How can a few protein loops grip a surface where greasy and water-loving side chains lie side by side? Covering a hydrocarbon patch is usually favorable, but burying a polar group is costly unless it finds a partner. That is the problem at this mostly helical site on the CRISPR system Cms protein Csm2, from an unclassified Candidatus Margulisiibacteriota bacterium.

Target sequence: MENIKEEIIVVEIVFWKDKGKQQITIDLFSVKAEEIIKSISFKDNRGNEKRELDKNQIRRFYNDVVVISSKINNAKDKELEFEKQLPYLNMINAKVAYSKARKLITGDNFSDYIKKSIQQVNDLDDFKVFCSLFESVIAYFGK

The binder is a 113-residue nanobody, numbered sequentially rather than by an antibody scheme.

Starting design: QVQLVESGGGLVQPGRSLRLSCAASGYTLKNHGVAWYRQAPGKQRELVASIFPLDLTVYADSVKGRFTISRDNGKNTVYLQMNSLKPEDTAVYYCNVIIINYWGQGTQVTVSS

This is the structural model for those sequences.
Amino acid sequence: MENIKEEIIVVEIVFWKDKGKQQITIDLFSVKAEEIIKSISFKDNRGNEKRELDKNQIRRFYNDVVVISSKINNAKDKELEFEKQLPYLNMINAKVAYSKARKLITGDNFSDYIKKSIQQVNDLDDFKVFCSLFESVIAYFGK
Amino acid sequence: QVQLVESGGGLVQPGRSLRLSCAASGYTLKNHGVAWYRQAPGKQRELVASIFPLDLTVYADSVKGRFTISRDNGKNTVYLQMNSLKPEDTAVYYCNVIIINYWGQGTQVTVSS
Repeated sequence: MENIKEEIIVVEIVFWKDKGKQQITIDLFSVKAEEIIKSISFKDNRGNEKRELDKNQIRRFYNDVVVISSKINNAKDKELEFEKQLPYLNMINAKVAYSKARKLITGDNFSDYIKKSIQQVNDLDDFKVFCSLFESVIAYFGK
Repeated sequence: QVQLVESGGGLVQPGRSLRLSCAASGYTLKNHGVAWYRQAPGKQRELVASIFPLDLTVYADSVKGRFTISRDNGKNTVYLQMNSLKPEDTAVYYCNVIIINYWGQGTQVTVSS
């Protein structure tokens, strides 16, 4: 009875259609961002819409990203600063895992989104796409 | 209270330029996503350009090479420089702060001879 998670099943996250041409995946910041929010949504036993985490939790994780992006934005050598900040970006992944282990996040799909997204961040251009996707996800979180 | 005020629209001849401004108050735009959309009569609102954190910019194919989105954090303002304007660019232009999904009231751009 095991479902194998394939790239097409729940939410596939691919930043670039063609990175060499600076072509971002079509609808990454629209359709994909909405799919991510849908993936973290479920109905409880009473039929009420719930999410794996609440608005305050997702915004707190995003604030960690903003601290990183602000340091990069203010630096004279932004690529050097990105390299210095990469460990702190990876720390966000650990913070999500910790919150999940403490049952402050109820499910695996938000942590999967964060993990898959951070795994694609190898340079500053990837980081810019990561930040933009996260903002778009929060926009679809809404309320 | 968040406010977005678009300005800089007007009536211009084809081939001319306009610069639109989106000034924000009650929300700091620095290092956040802002988009320009446009809507022509009887048409759906369409994305024109976005500026994202670390100034990642994205443009609709119909405006690439003619339009440039930029920001001035000191004035808490995002700009859309529109060069080589065509009649097809005629629309109401709106700015949108992406993360809070907040819209301005729009500014009319009319391109005709």

All structures and binding outcomes here are computer predictions, not laboratory measurements.

At the outset, the binder's CDR1 loop supplies hydrogen bonds, while CDR2 and CDR3 lay hydrophobic side chains against the target. Each round mutates the best design so far, called the reference, and is compared with it.

Q: If we swap in L56V+I99P, does the binder's predicted hold on the target change?

A: Yes, it weakens greatly. In the reference, Leu56 in CDR2 rests on target Ile24, Lys128 and Val129, and Ile99 in CDR3 on target Tyr62, Glu135 and Ile138. The variant cannot be placed reliably. Valine has less reach and proline constrains the backbone, so either mutation could be responsible.

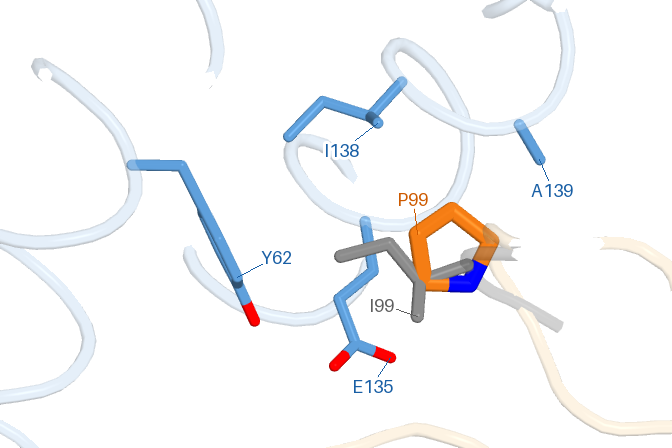
I99P near target Tyr62, Glu135 and Ile138, with the old side chain gray, the new one orange and target residues blue. The close-ups each come from a single predicted structure, whose polar contacts are dashed; only those that persist from model to model count as bonds in the text.

Q: Could L54F boost the binder's expected affinity?

A: No, it likely reduces it sharply. Leu54 in CDR2 nestles among target Ser69, Ile72, Asn73, Phe127 and Lys128. With phenylalanine, no dependable binding arrangement emerges. The ring is also hydrophobic, which suggests that this pocket is particular about shape.

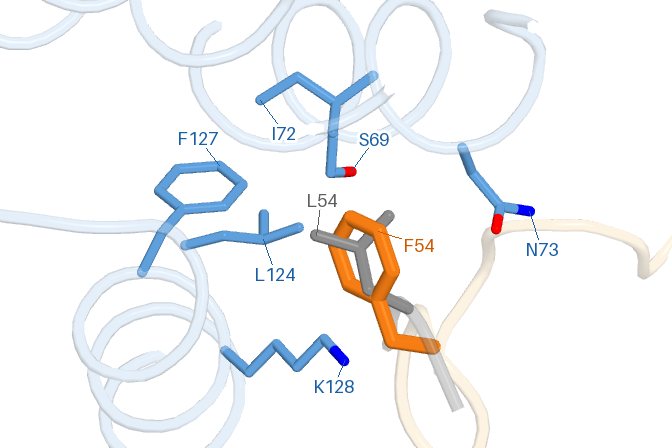
L54F among target Ser69, Ile72, Asn73, Phe127 and Lys128.

Q: Is predicted binding preserved with F52L?

A: No, it is much reduced. Phe52 in CDR2 lies against target Phe29 and Ser132, whereas the leucine variant's position is uncertain. Leucine keeps the greasy character but may be a poor stand-in for a flat ring here.

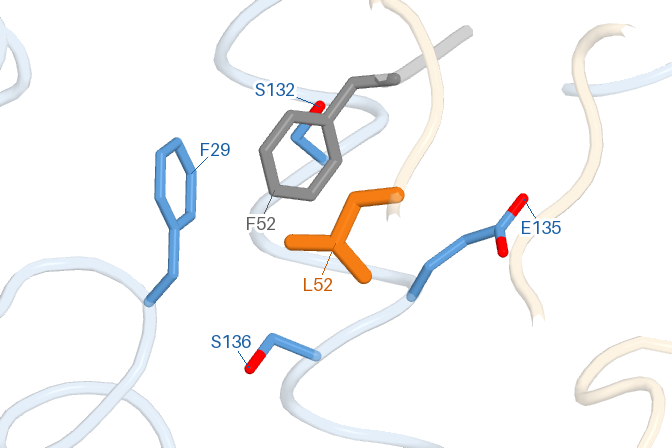
F52L beside target Phe29 and Ser132.

Q: What is the expected binding outcome of G33D relative to the reference?

A: Likely severely impaired. Gly33 in CDR1 hydrogen-bonds through its backbone to target Glu135, and the variant yields no trustworthy complex. Adding a side chain may crowd this close approach, and aspartate would also bring a negative charge toward the glutamate.

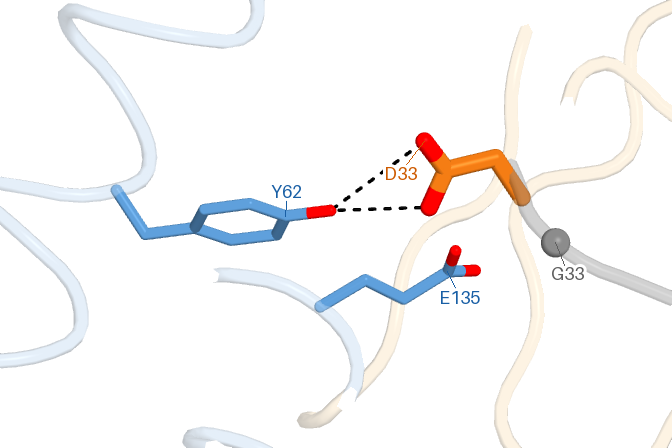
G33D near target Tyr62 and Glu135.

Q: Is there any predicted binding penalty from P53I?

A: Yes, a clear one. Pro53 in CDR2 sits against target Cys131 and Glu135. Isoleucine keeps those contacts, reaches target Val66 and Ser69, and bonds to Glu135 through its backbone NH, which proline lacks. Binder Phe52 also gains contact with Glu135, and Leu56 with target Phe29.

However, the hydrogen bonds from binder Asn31 to Ser69 and from binder His32 to Glu135 disappear, and Leu54 leaves target Ile72. The gains apparently do not repay the disturbance to neighboring residues.

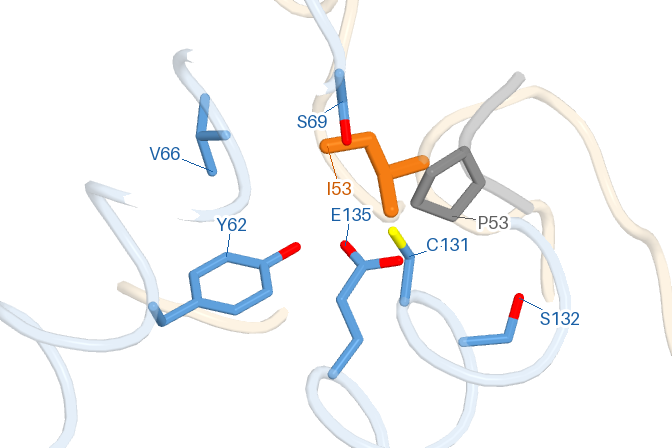
P53I with target Val66, Ser69, Cys131 and Glu135.

Q: Is the F52S variant predicted to bind less well than the reference?

A: Yes, far less well. A small hydroxyl-bearing side chain replaces the ring that meets target Phe29 and Ser132, and the binder's placement becomes doubtful. Serine may be a poor partner for Phe29, though the failure of leucine shows that polarity cannot be the whole story.

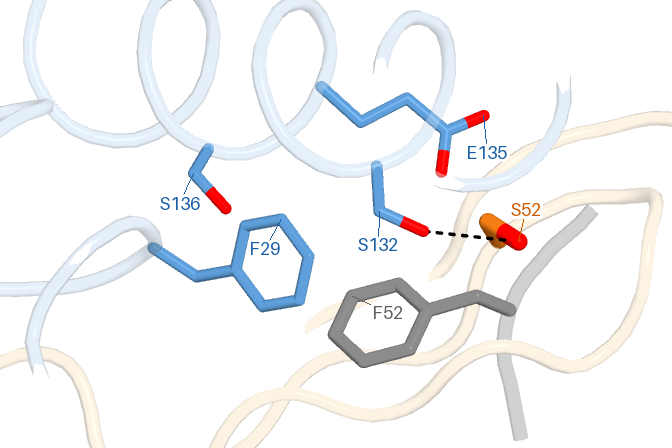
F52S beside target Phe29 and Ser132.

Q: Does swapping in F52L+V58L alter the modelled hold on the target?

A: Yes, it loosens badly, with no credible docking. Val58 in CDR2 only grazes target Ile24 and Phe29, and lengthening it does not make up for leucine at 52. Since F52L already fares poorly alone, we learn little about V58L itself.

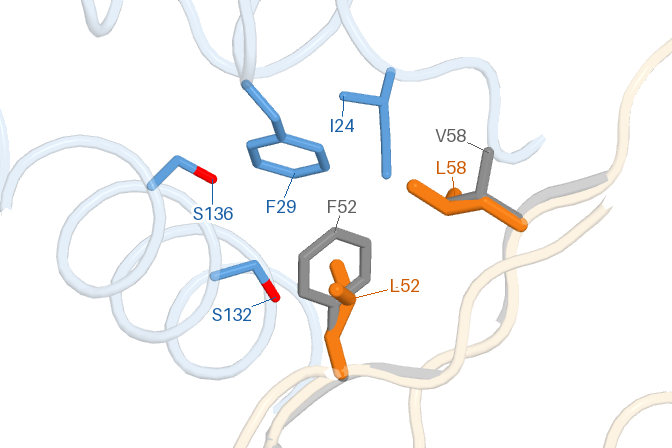
F52L+V58L near target Ile24, Phe29 and Ser132.

Q: Could F52G+I99A raise the predicted affinity?

A: Yes, it likely does, and this variant becomes the reference. Gly52 gives up the ring's contact with target Phe29 and just brushes Ser132. Ala99 keeps target Tyr62, lets go of Glu135 and Ile138, and gains a backbone hydrogen bond to target Arg59.

CDR1 adjusts too. Binder Asn31 trades its bond to target Ser69 for bonds to Ser70 and Asn73, and leans on Ser70, while His32 loses its bond to Glu135. Trimming both side chains may let the loops settle differently, but neither mutation is tested alone, so the credit belongs to the pair.

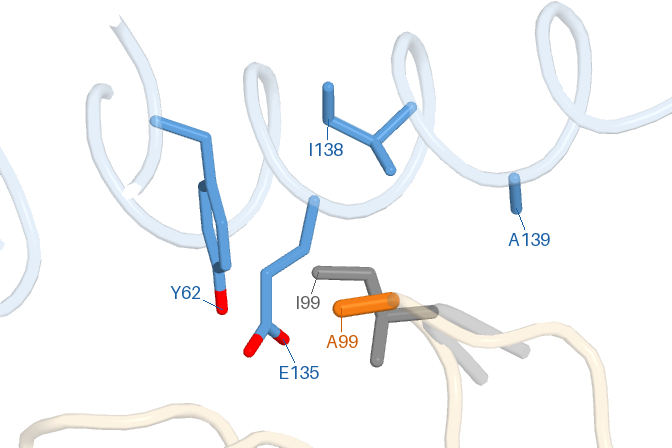
I99A near target Tyr62, Glu135 and Ile138.

Q: Does L54Q preserve predicted binding?

A: No, it drops steeply. Gln54 hydrogen-bonds to target Ser69, including its backbone, and to Asn73, and still lies against Phe127 and Lys128. It loses leucine's contact with Ile72, and the binder shifts, bringing its Ile98 onto target Ile138. New hydrogen bonds seem a poor exchange for a snug hydrophobic fit.

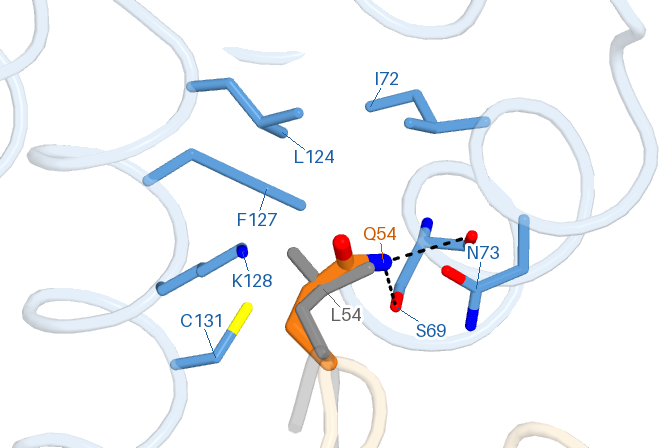
L54Q among target Ser69, Ile72, Asn73, Phe127 and Lys128.

Q: How is K30R+P53D expected to bind relative to the reference?

A: Likely much worse, and no convincing complex forms. In the reference, Lys30 in CDR1 hydrogen-bonds to target Asn74, while Pro53 rests on Cys131 and Glu135 and bonds through its backbone to Asn73. Arginine keeps lysine's charge, whereas aspartate removes a rigid ring and puts an acid near Glu135. That makes P53D the likelier culprit, though the effects cannot be separated.

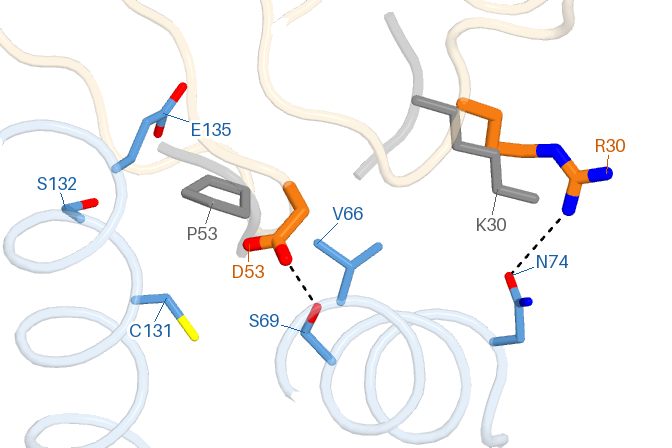
K30R+P53D with target Asn74, Cys131 and Glu135.

Q: Does N31D carry any predicted binding penalty?

A: None; it brings a bonus and is carried forward. Like asparagine, Asp31 in CDR1 leans on target Ser70 and hydrogen-bonds to Ser70 and Asn73. Binder Pro53 actually loses its backbone bond to Asn73, so the contacts alone do not explain the gain. A charged carboxylate may simply accept hydrogen bonds more strongly than an amide.

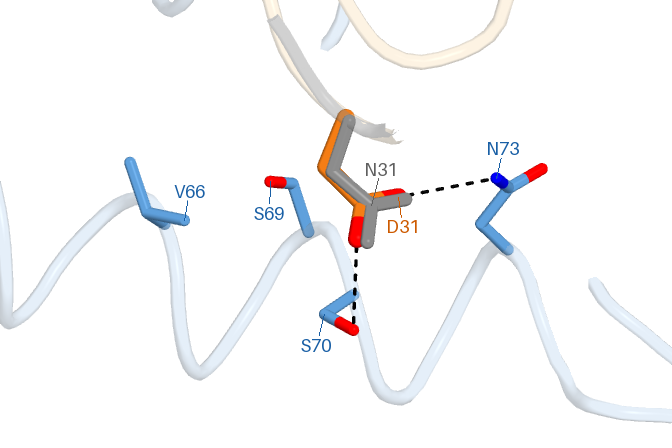
N31D beside target Ser70 and Asn73.

Q: Is L54N expected to bind less well than the reference?

A: Yes, by a wide margin, and where the binder sits becomes unclear. Asparagine is close to leucine in size, but offers a polar amide to the pocket containing target Ile72 and Phe127. As with glutamine, the hydrocarbon surface is probably missed.

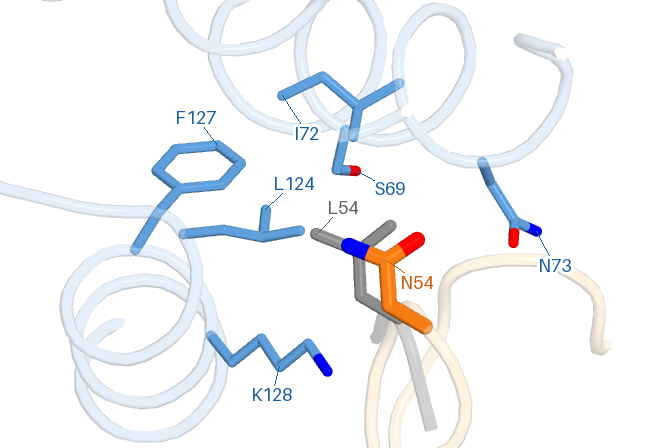
L54N among target Ser69, Ile72, Asn73, Phe127 and Lys128.

Q: If we swap in G33R, is the predicted hold any different?

A: Yes, it is far weaker, with no reliable placement. Arginine might seem a natural partner for target Glu135, to which the backbone of Gly33 bonds. Yet both positive and negative side chains fare badly here, which points to a lack of room more than to charge.

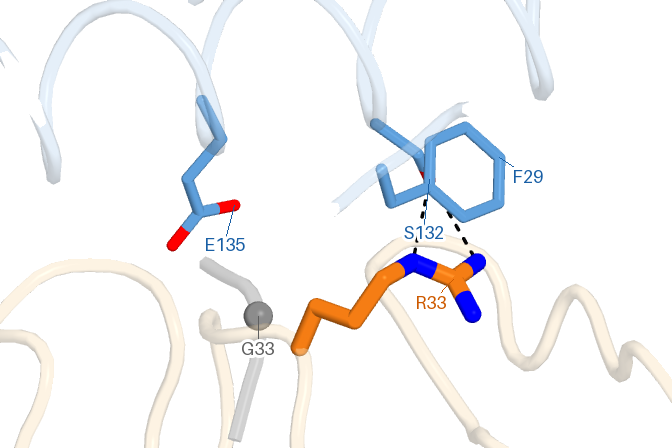
G33R near target Phe29, Ser132 and Glu135.

Q: Could L54I+N101S strengthen binding in the prediction?

A: No, it likely weakens it greatly, and the binder docks in a different way. Ile54 abandons leucine's pocket for target Lys55 and Ile138. In CDR3, Asn101 only skims target Ala139, whereas Ser101 hydrogen-bonds to Asn73, which borders the vacated pocket. Isoleucine branches closer to the backbone and may fit poorly, but the serine could also contribute.

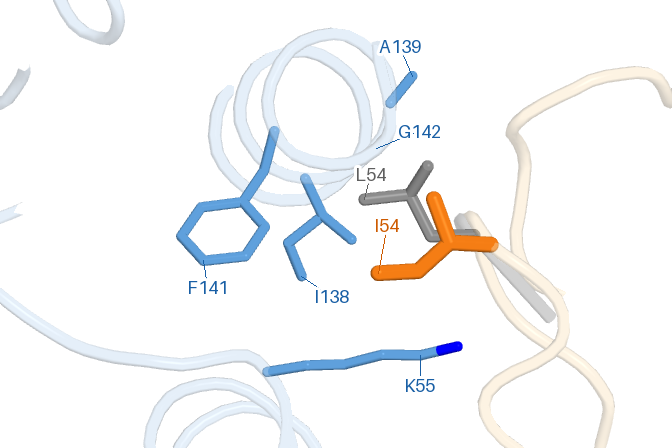
L54I with target Lys55 and Ile138.

Q: Is predicted binding preserved with T57I?

A: Preserved and improved, so this becomes the reference. Neither threonine nor isoleucine at this CDR2 position makes lasting contact with the target, leaving the gain unexplained by the interface. An indirect effect on the loop that carries Leu54 and Leu56 is one possibility.

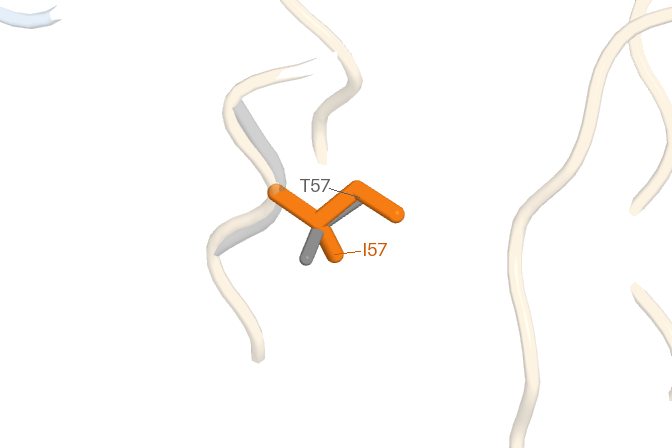
T57I, with no target residue close enough to be drawn.

Q: What binding outcome is expected for G33Q+L54Y, compared with the reference?

A: Likely heavily impaired, with no well-supported complex. Glutamine adds bulk where Gly33 approaches target Glu135, and tyrosine puts a ring where Leu54 meets target Ile72 and Phe127. Each resembles an earlier unfavorable mutation, so either could suffice.

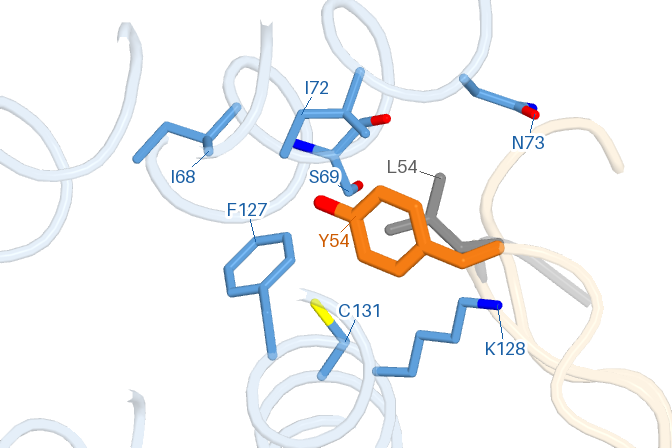
L54Y among target Ser69, Ile72, Asn73, Phe127 and Lys128.

Q: Any predicted binding penalty from G52L?

A: Yes, a large one. Gly52 hardly meets target Ser132, but filling the apparent space with leucine leaves the binder without a believable position. Leucine thus does poorly in place of either phenylalanine or glycine. Size alone cannot explain this, since phenylalanine was accommodated and serine was not; local shape or backbone preference may matter.

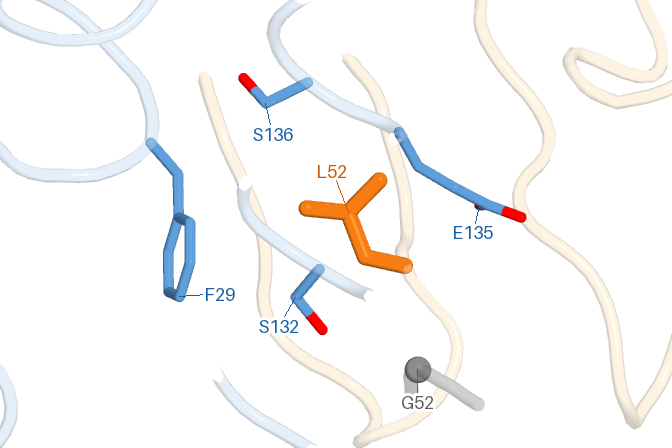
G52L beside target Phe29 and Ser132.

The best design overall is the reference from round 15, carrying N31D+F52G+T57I+I99A. It is predicted to bind far better than the starting design, and its interface is modelled with confidence.

Final design: QVQLVESGGGLVQPGRSLRLSCAASGYTLKDHGVAWYRQAPGKQRELVASIGPLDLIVYADSVKGRFTISRDNGKNTVYLQMNSLKPEDTAVYYCNVIAINYWGQGTQVTVSS

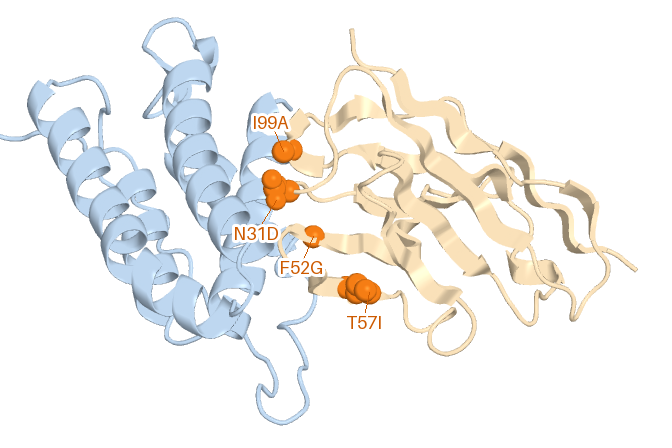
The final complex, with the target pale blue, the binder pale orange and the side chains that differ from the start as orange spheres.

What does this target want from a binder? The predictions favor a hydrophobic center in CDR2. Leucine at 54 fills the pocket formed by target Ser69, Ile72, Asn73, Phe127 and Lys128. Proline at 53 covers target Cys131 and Glu135, and leucine at 56 lies across target Ile24, Phe29, Lys128 and Val129.

In CDR1, they favor polar partners: aspartate at 31 for target Ser70 and Asn73, and glycine at 33 so that the backbone can reach target Glu135. The final design also has Lys30 bonded to target Asn74, and His32 bonded to Tyr62 and resting on Tyr62 and Val66. In CDR3, Ile98 lies against target Glu135, while Ala99 touches Tyr62 and bonds through its backbone to Arg59. That alanine is favored together with glycine at 52, and isoleucine at 57 helps without steady contact.

The predictions argue against rings or amides at 54, added side chains at 33, leucine or serine at 52, and replacing Pro53. Above all, they discourage adding contacts at the expense of a fit that is already close.